Designing a Minibinder Against a Cellulophaga BLUF Domain Protein

The target is a BLUF domain protein from Cellulophaga: MFELTYKSVAASGISNADILAIRETAISVNKTNDITGCLVFYKNQFIQILEGDEEIVQKVFSKIVEDSRHLNVQVLYEGEKDQRFFPDWNMAFTDISVSLGEDAEVKSYANNLLLLSEFIEKPTTTLKMFWRGINKLIINPTSL

The starting design is a 63-residue minibinder: SEKERLIRRLRRKMKILLYYINKFKRRKARTKNPYRKAIFDFFARLYSNEYEKSKERLEKLLQ

Predicted structure:
């Protein structure tokens, strides 16, 4: 089993329709290719973890890199693992701003992720980078 | 013994996990918002997966 975590910045002027199209494409592609994972969108950034066959995951990732809706695509970590963490989802998707709306709800989401991470025995570095990326994005969003 | 201590830790962990599983299942059932329903389902399933892993470990220790 192979896994890959990346982050990216949404292209300037990306619409809610574009974000939904990214979601629908990812679910369809992942289902066909037996890929599982989780994609989070918040404050114009994507963070995703993909799980599946290495050759297929790398091919799907290359299409993400070529996608004009993704800018500054950066792999945070990748590697092999024994089993899927997200076996129930070809893609779990969360647009945090649309789904939760309120700052208290967003912080609750982050707190639930942190609490869950305390129960995971021997998490991979790729999964830790996924959780850390989301936590950083929620707790310390882009400011200036 | 160390085995008995591990068994007690797994039972405690499973009790806490079950609390969160039921919490998110209830929240999923109560909301009409499909995005919130998906988030609560997501957490309920992730906690369930960790529960099943702990249950498997406990069963092996009790053999």
């Amino acid at each position: 089993m192979f896994e890959l975590t990346y982050k990216s910045v949404a292209a300037s002027g990306i619409s809610n329709a574009d974000i939904l199209a990214i979601r629908e494409t990812a679910i369809s592609v992942n289902k066909t290719n037996d890929i599982t994972g989780c994609l989070v969108f918040y404050k114009n950034q994507f963070i995703q973890i993909l799980e599946g066959d290495e050759e297929i995951v790398q091919k799907v990732f290359s299409k993400i890199v070529e996608d004009s809706r993704h800018l500054n695509v950066q792999v945070l970590y990748e590697g092999e693992k024994d089993q899927r963490f997200f076996p129930d989802w070809n893609m779990a998707f969360t647009d945090i701003s649309v789904s939760l709306g309120e700052d208290a709800e967003v912080k609750s989401y982050a707190n639930n992720l942190l609490l869950l991470s305390e129960f995971i025995e021997k998490p991979t570095t790729t999964l830790k980078m996924f959780w850390r990326g989301i936590n950083k994005l929620i707790i310390n969003p882009t400011s200036l | 013994s160390e085995k008995e201590r591990l068994i007690r830790r797994l039972r405690r962990k499973m009790k806490i996990l079950l609390y969160y599983i039921n919490k998110f299942k209830r929240r999923k059932a109560r909301t009409k918002n499909p995005y919130r329903k998906a988030i609560f389902d997501f957490f309920a399933r992730l906690y369930s997966n960790e529960y099943e892993k702990s249950k498997e470990r406990l069963e092996k220790l009790l053999q």

The site combines a largely hydrophobic helical surface, including target Tyr109, Asn112, Leu115, Leu116 and Phe119, with a loop running from Gln83 to Asn90. Two binder helices lie against it, and binder Arg36 and Arg57 form salt bridges with target Glu105 and Glu121. Throughout, residues numbered up to 63 are the binder's, and higher numbers are the target's. All structures here come from modelling, and their effects on binding are predicted rather than measured.

1. What happens with F40H, which replaces a phenylalanine on the binder's second helix that has no steady contact with the target? The mutation is predicted to improve binding, and this design becomes the current lead. His40 rests against target Tyr109 and hydrogen-bonds to it, so a polar ring probably suits this spot better than a purely hydrophobic one.

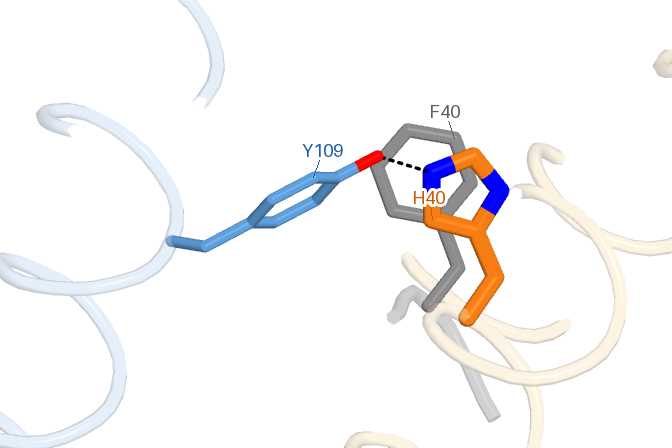
F40H beside target Tyr109, with the old side chain in gray, the new one in orange and the target in blue. In every panel, a dashed line is a polar contact in that particular model; only those that persist from model to model count as bonds in the text.

2. Phe24, on the first helix, touches target Asn112, while Arg45, on the second, lies against Trp89. How does F24I/R45F fare? Predicted affinity decreases sharply, and the lead stands. The binder cannot be placed with confidence, so there are no contacts to explain the loss, and this round cannot separate the two mutations.

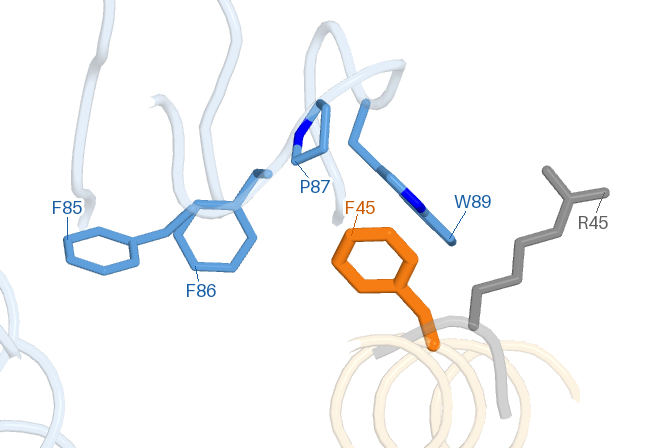
R45F with target Phe85, Phe86, Pro87 and Trp89.

3. Leu17, on the first helix, leans on target Phe119. What does L17F do? The predicted effect is positive, and the mutation is kept. Phe17 meets the same partner, plausibly with better packing between aromatic rings. Elsewhere, binder Arg45 gains a salt bridge to target Asp88.

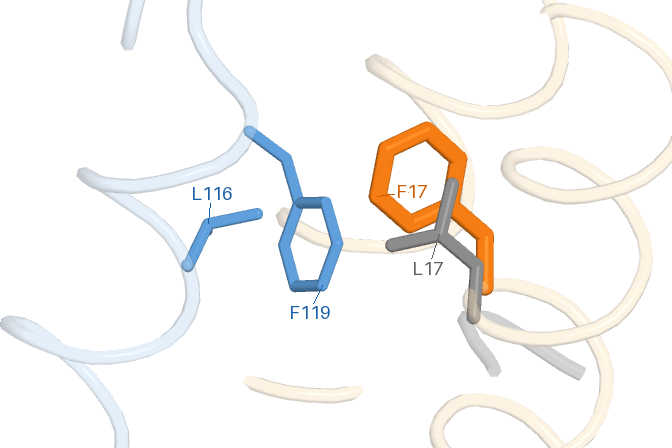
L17F with target Leu116 and Phe119.

4. What follows from I39V, given that Ile39 on the second helix nestles against target Ile96 and Tyr109? The variant is predicted to bind worse and is set aside. Val39 touches Leu100 and Tyr109, while binder His40 loses Tyr109 and the Arg45 salt bridge disappears. The shorter side chain may let the helix settle differently, disturbing its neighbors.

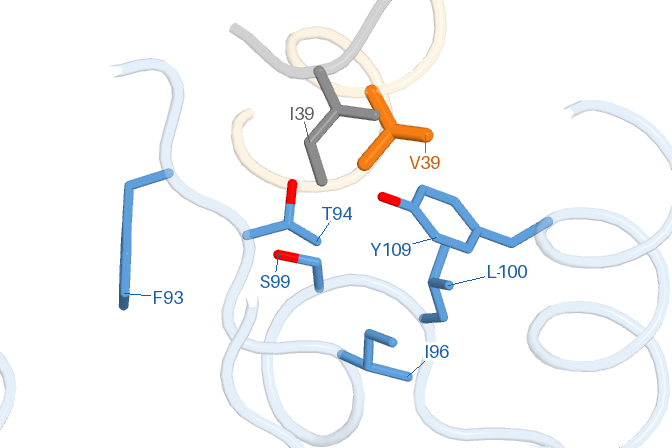
I39V with target residues including Ile96, Leu100 and Tyr109.

5. Ser54, farther along the second helix, has no lasting partner on the target. What comes of S54R? It is predicted to impair binding, so serine stays. Arg54 hydrogen-bonds to the backbone of target Phe119, but binder Lys13 loses its own bond to that backbone. The new interaction apparently displaces an existing one.

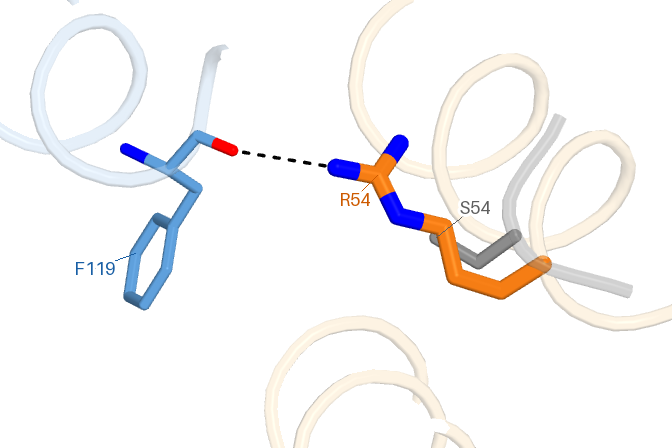
S54R with target Phe119.

6. Ile39 touches target Ile96 and Tyr109, and Leu46, on the same helix, touches Phe85, Phe86, Pro87 and Leu116. Where does I39L/L46A take the design? Predicted affinity decreases, and neither mutation is kept. Leu39 retains only Tyr109, and Ala46 only Leu116. Lost hydrophobic packing is a likely cause, though either mutation could be responsible.

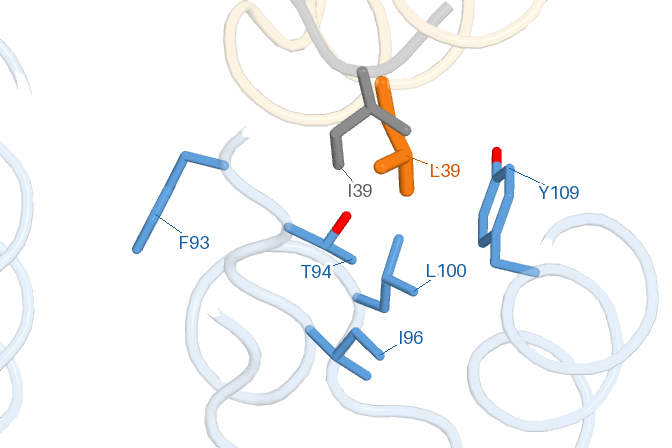
I39L with target residues including Ile96, Leu100 and Tyr109.

7. And I39R, which puts a charge where isoleucine meets target Ile96 and Tyr109? The predicted effect is strongly negative, leaving the lead unchanged. Arg39 forms a salt bridge with target Glu105 and touches Leu100 and Tyr109, but the binder shifts and His40 loses Tyr109. The ion pair seemingly cannot make up for the fit that isoleucine provides.

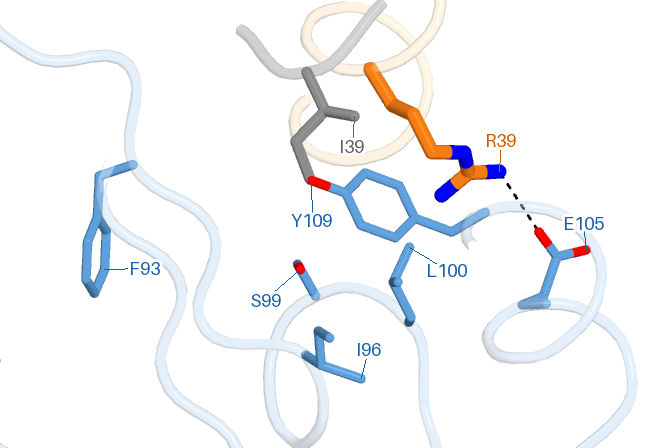
I39R with target residues including Leu100, Glu105 and Tyr109.

8. Asn33, in the loop between the binder's helices, only grazes target Leu100. Does N33L matter? Predicted binding is essentially unchanged, and the current lead keeps asparagine. Leu33 finds no steady partner. Binder Tyr35 gains hydrogen bonds to the target backbone at Ala92 and Thr94 while His40 loses its bond to Tyr109, changes that may offset each other.

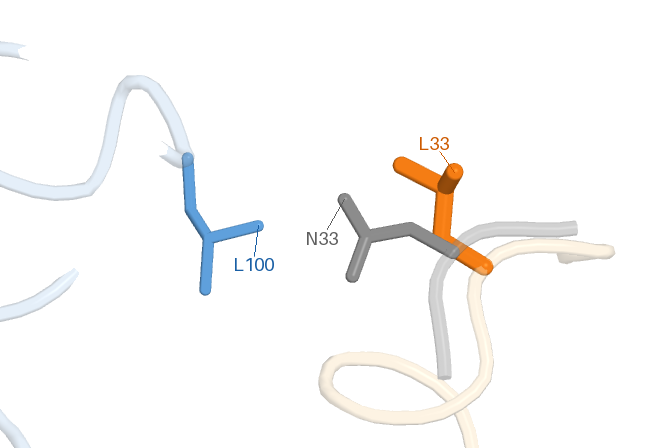
N33L with target Leu100.

9. Phe43, on the second helix, sits against target Tyr109, Asn112 and Leu113. What is the effect of F43L? It is predicted to diminish binding greatly and is discarded. Leu43 still reaches Tyr109 and Leu113 but no longer Asn112. Both side chains are hydrophobic, which suggests that the ring's size and flat shape matter here.

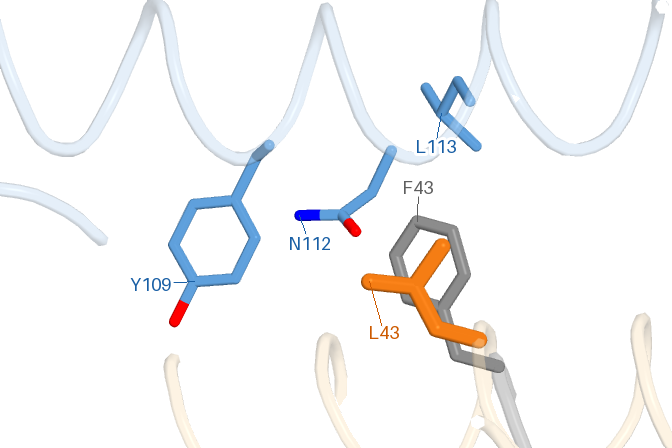
F43L with target Tyr109, Asn112 and Leu113.

10. How about N49H, at a second-helix position that just brushes target Phe85 and Pro87? This design is predicted to bind much worse, and the lead holds. His49 lies on Pro87 and hydrogen-bonds to the backbone of Arg84, yet binder His40 loses Tyr109 and Lys13 no longer packs against Phe119. Accommodating the ring at the target's loop may loosen the fit along its helix.

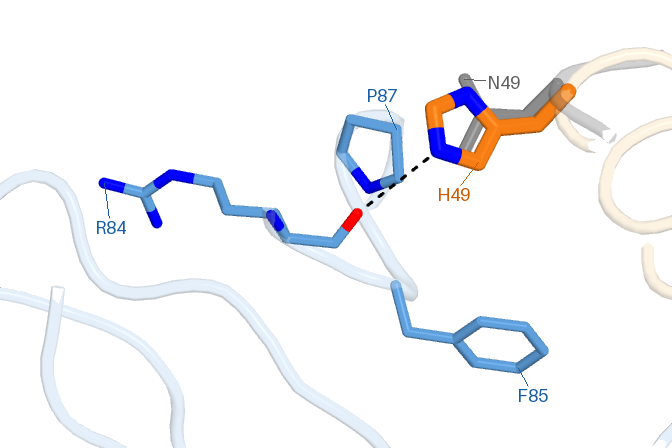
N49H with target Arg84, Phe85 and Pro87.

11. Glu50, on the second helix, rests on target Ile120. What does E50G bring? Predicted affinity decreases steeply, so glutamate remains. No reliable bound arrangement emerges to show why. Glycine removes the side chain and tends to destabilize helices, and either effect could contribute.

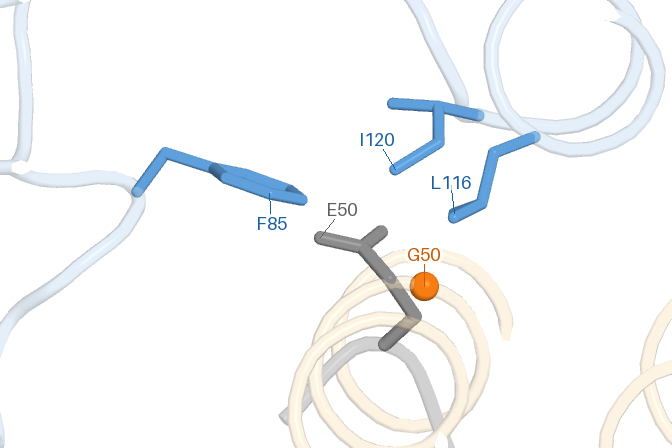
E50G with target Phe85, Leu116 and Ile120.

12. Phe24 contacts target Asn112, and Tyr47, on the second helix, contacts Leu116. How does the design respond to F24H/Y47A? The pair is predicted to impair binding severely and is dropped. The binder's placement becomes uncertain. Making one ring more polar and removing another might cost packing, but their shares cannot be told apart.

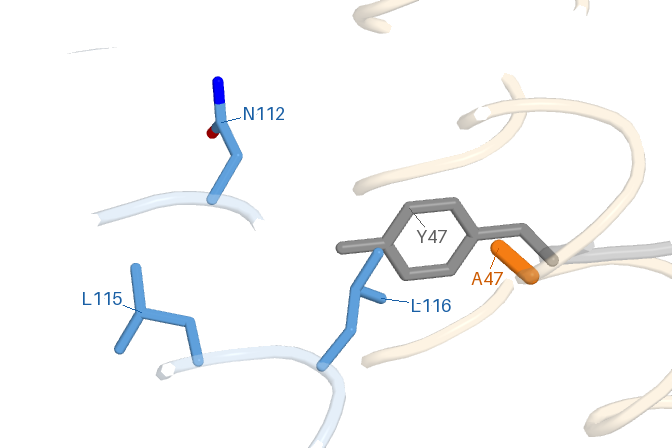
Y47A with target Asn112, Leu115 and Leu116.

13. What of F24Y alone, which adds a hydroxyl to the ring touching target Asn112? The predicted effect is large and negative, and Phe24 stays. The modelled complex is too uncertain to read contacts from. Perhaps the position has no room for a hydroxyl, or buries it without a partner.

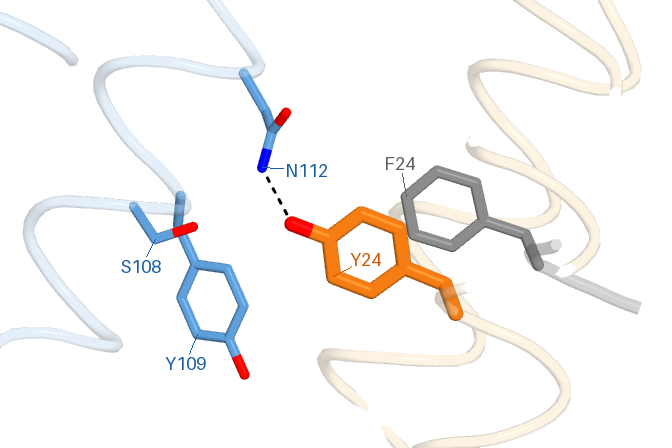
F24Y with target Ser108, Tyr109 and Asn112.

14. Tyr47 lies against target Leu116. Which way does Y47W go? It is predicted to boost binding greatly and joins the current lead. Trp47 spreads across target Asn112, Leu115, Leu116 and Phe119 and hydrogen-bonds to Asn112. The indole probably suits this patch because it offers both a broad hydrophobic face and an NH donor. Binder Arg36 also gains a salt bridge to target Glu102.

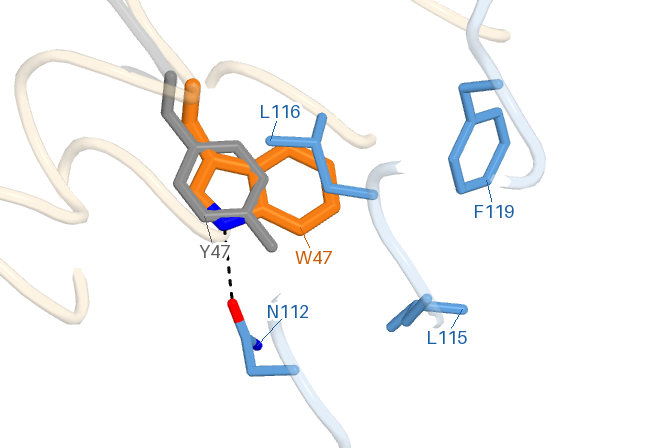
Y47W with target Asn112, Leu115, Leu116 and Phe119.

15. Tyr20, on the first helix, touches target Leu115, whereas Glu56, on the second, makes no steady target contact. What results from Y20W/E56A? Predicted affinity increases, and both mutations are carried forward. Trp20 covers Asn112 as well as Leu115, and Ala56 stays out of contact, although binder Arg36 loses Glu102 and Leu46 loses Leu116. The wider ring is a plausible contributor, but neither mutation is tested alone.

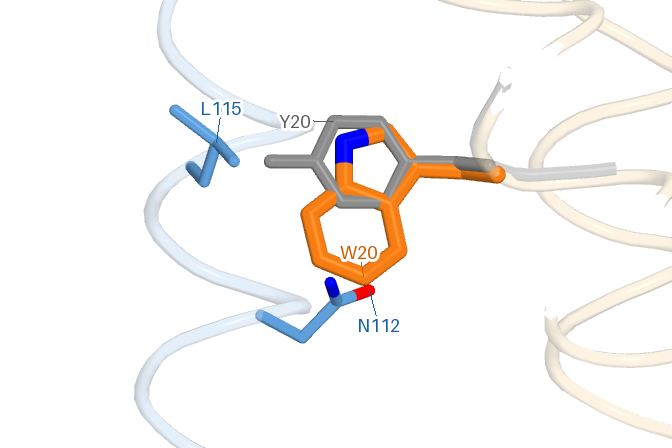
Y20W with target Asn112 and Leu115.

16. Phe24 now meets both target Tyr109 and Asn112. What does F24L do in this setting? The variant is predicted to bind far worse and is not adopted. Leu24 makes no steady target contact, and binder Phe43 loses Phe93 and Asn112. The phenyl ring at position 24 likely both reaches the target and supports the packing nearby.

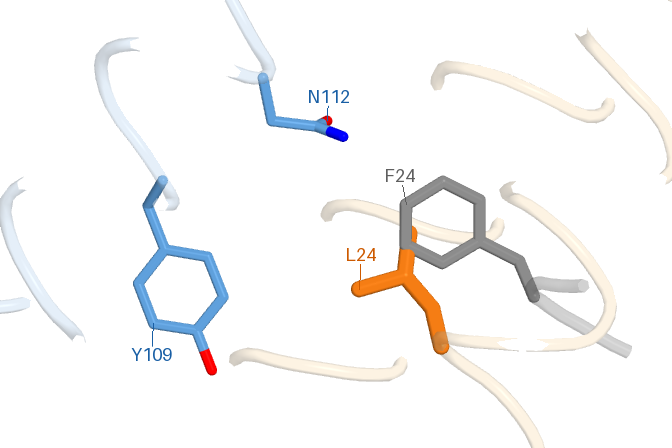
F24L with target Tyr109 and Asn112.

The best design overall comes from round 15, carries L17F/Y20W/F40H/Y47W/E56A, and is predicted to bind far better than the start: SEKERLIRRLRRKMKIFLYWINKFKRRKARTKNPYRKAIHDFFARLWSNEYEKSKARLEKLLQ

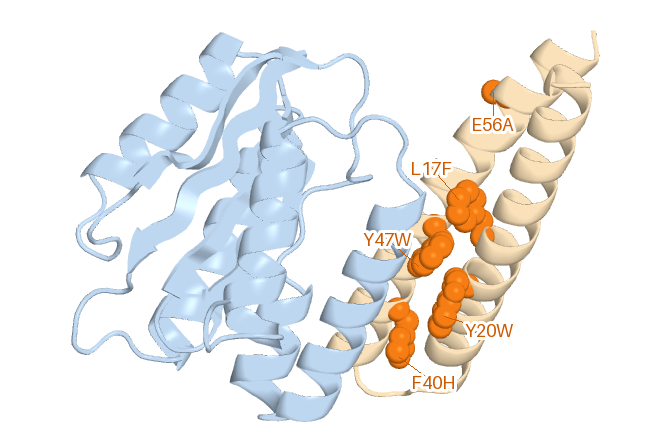
The final complex, with the target in pale blue, the binder in pale orange and the side chains that differ from the start as orange spheres.

So what does this target want from a binder? The predictions favor aromatic side chains along the target helix from Tyr109 to Phe119. Tryptophan at binder position 47 gives the largest predicted gain, combining broad packing with a hydrogen bond to Asn112. Phenylalanine is favored at 17, against Phe119, and at 24 and 43, against Tyr109 and Asn112. Histidine at 40 supplies a polar partner for Tyr109, while tryptophan at 20 is supported only in combination with alanine at 56.

Around this core, the predictions favor keeping isoleucine at 39 and glutamate at 50, and probably leucine at 46 against the target's loop. Binder Arg36, Arg45 and Arg57 complete the modelled interface by pairing with target Glu105, Asp88 and Glu121, and Lys13 bonds to the backbone of Phe119.

The changes to avoid, on these predictions, are leucine in place of the rings at 24 or 43, a hydroxyl on the ring at 24, valine or arginine at 39, and glycine at 50. A new hydrogen bond or salt bridge is also no guarantee of progress: at 39, 49 and 54, such bonds come with lost contacts elsewhere and lower predicted affinity.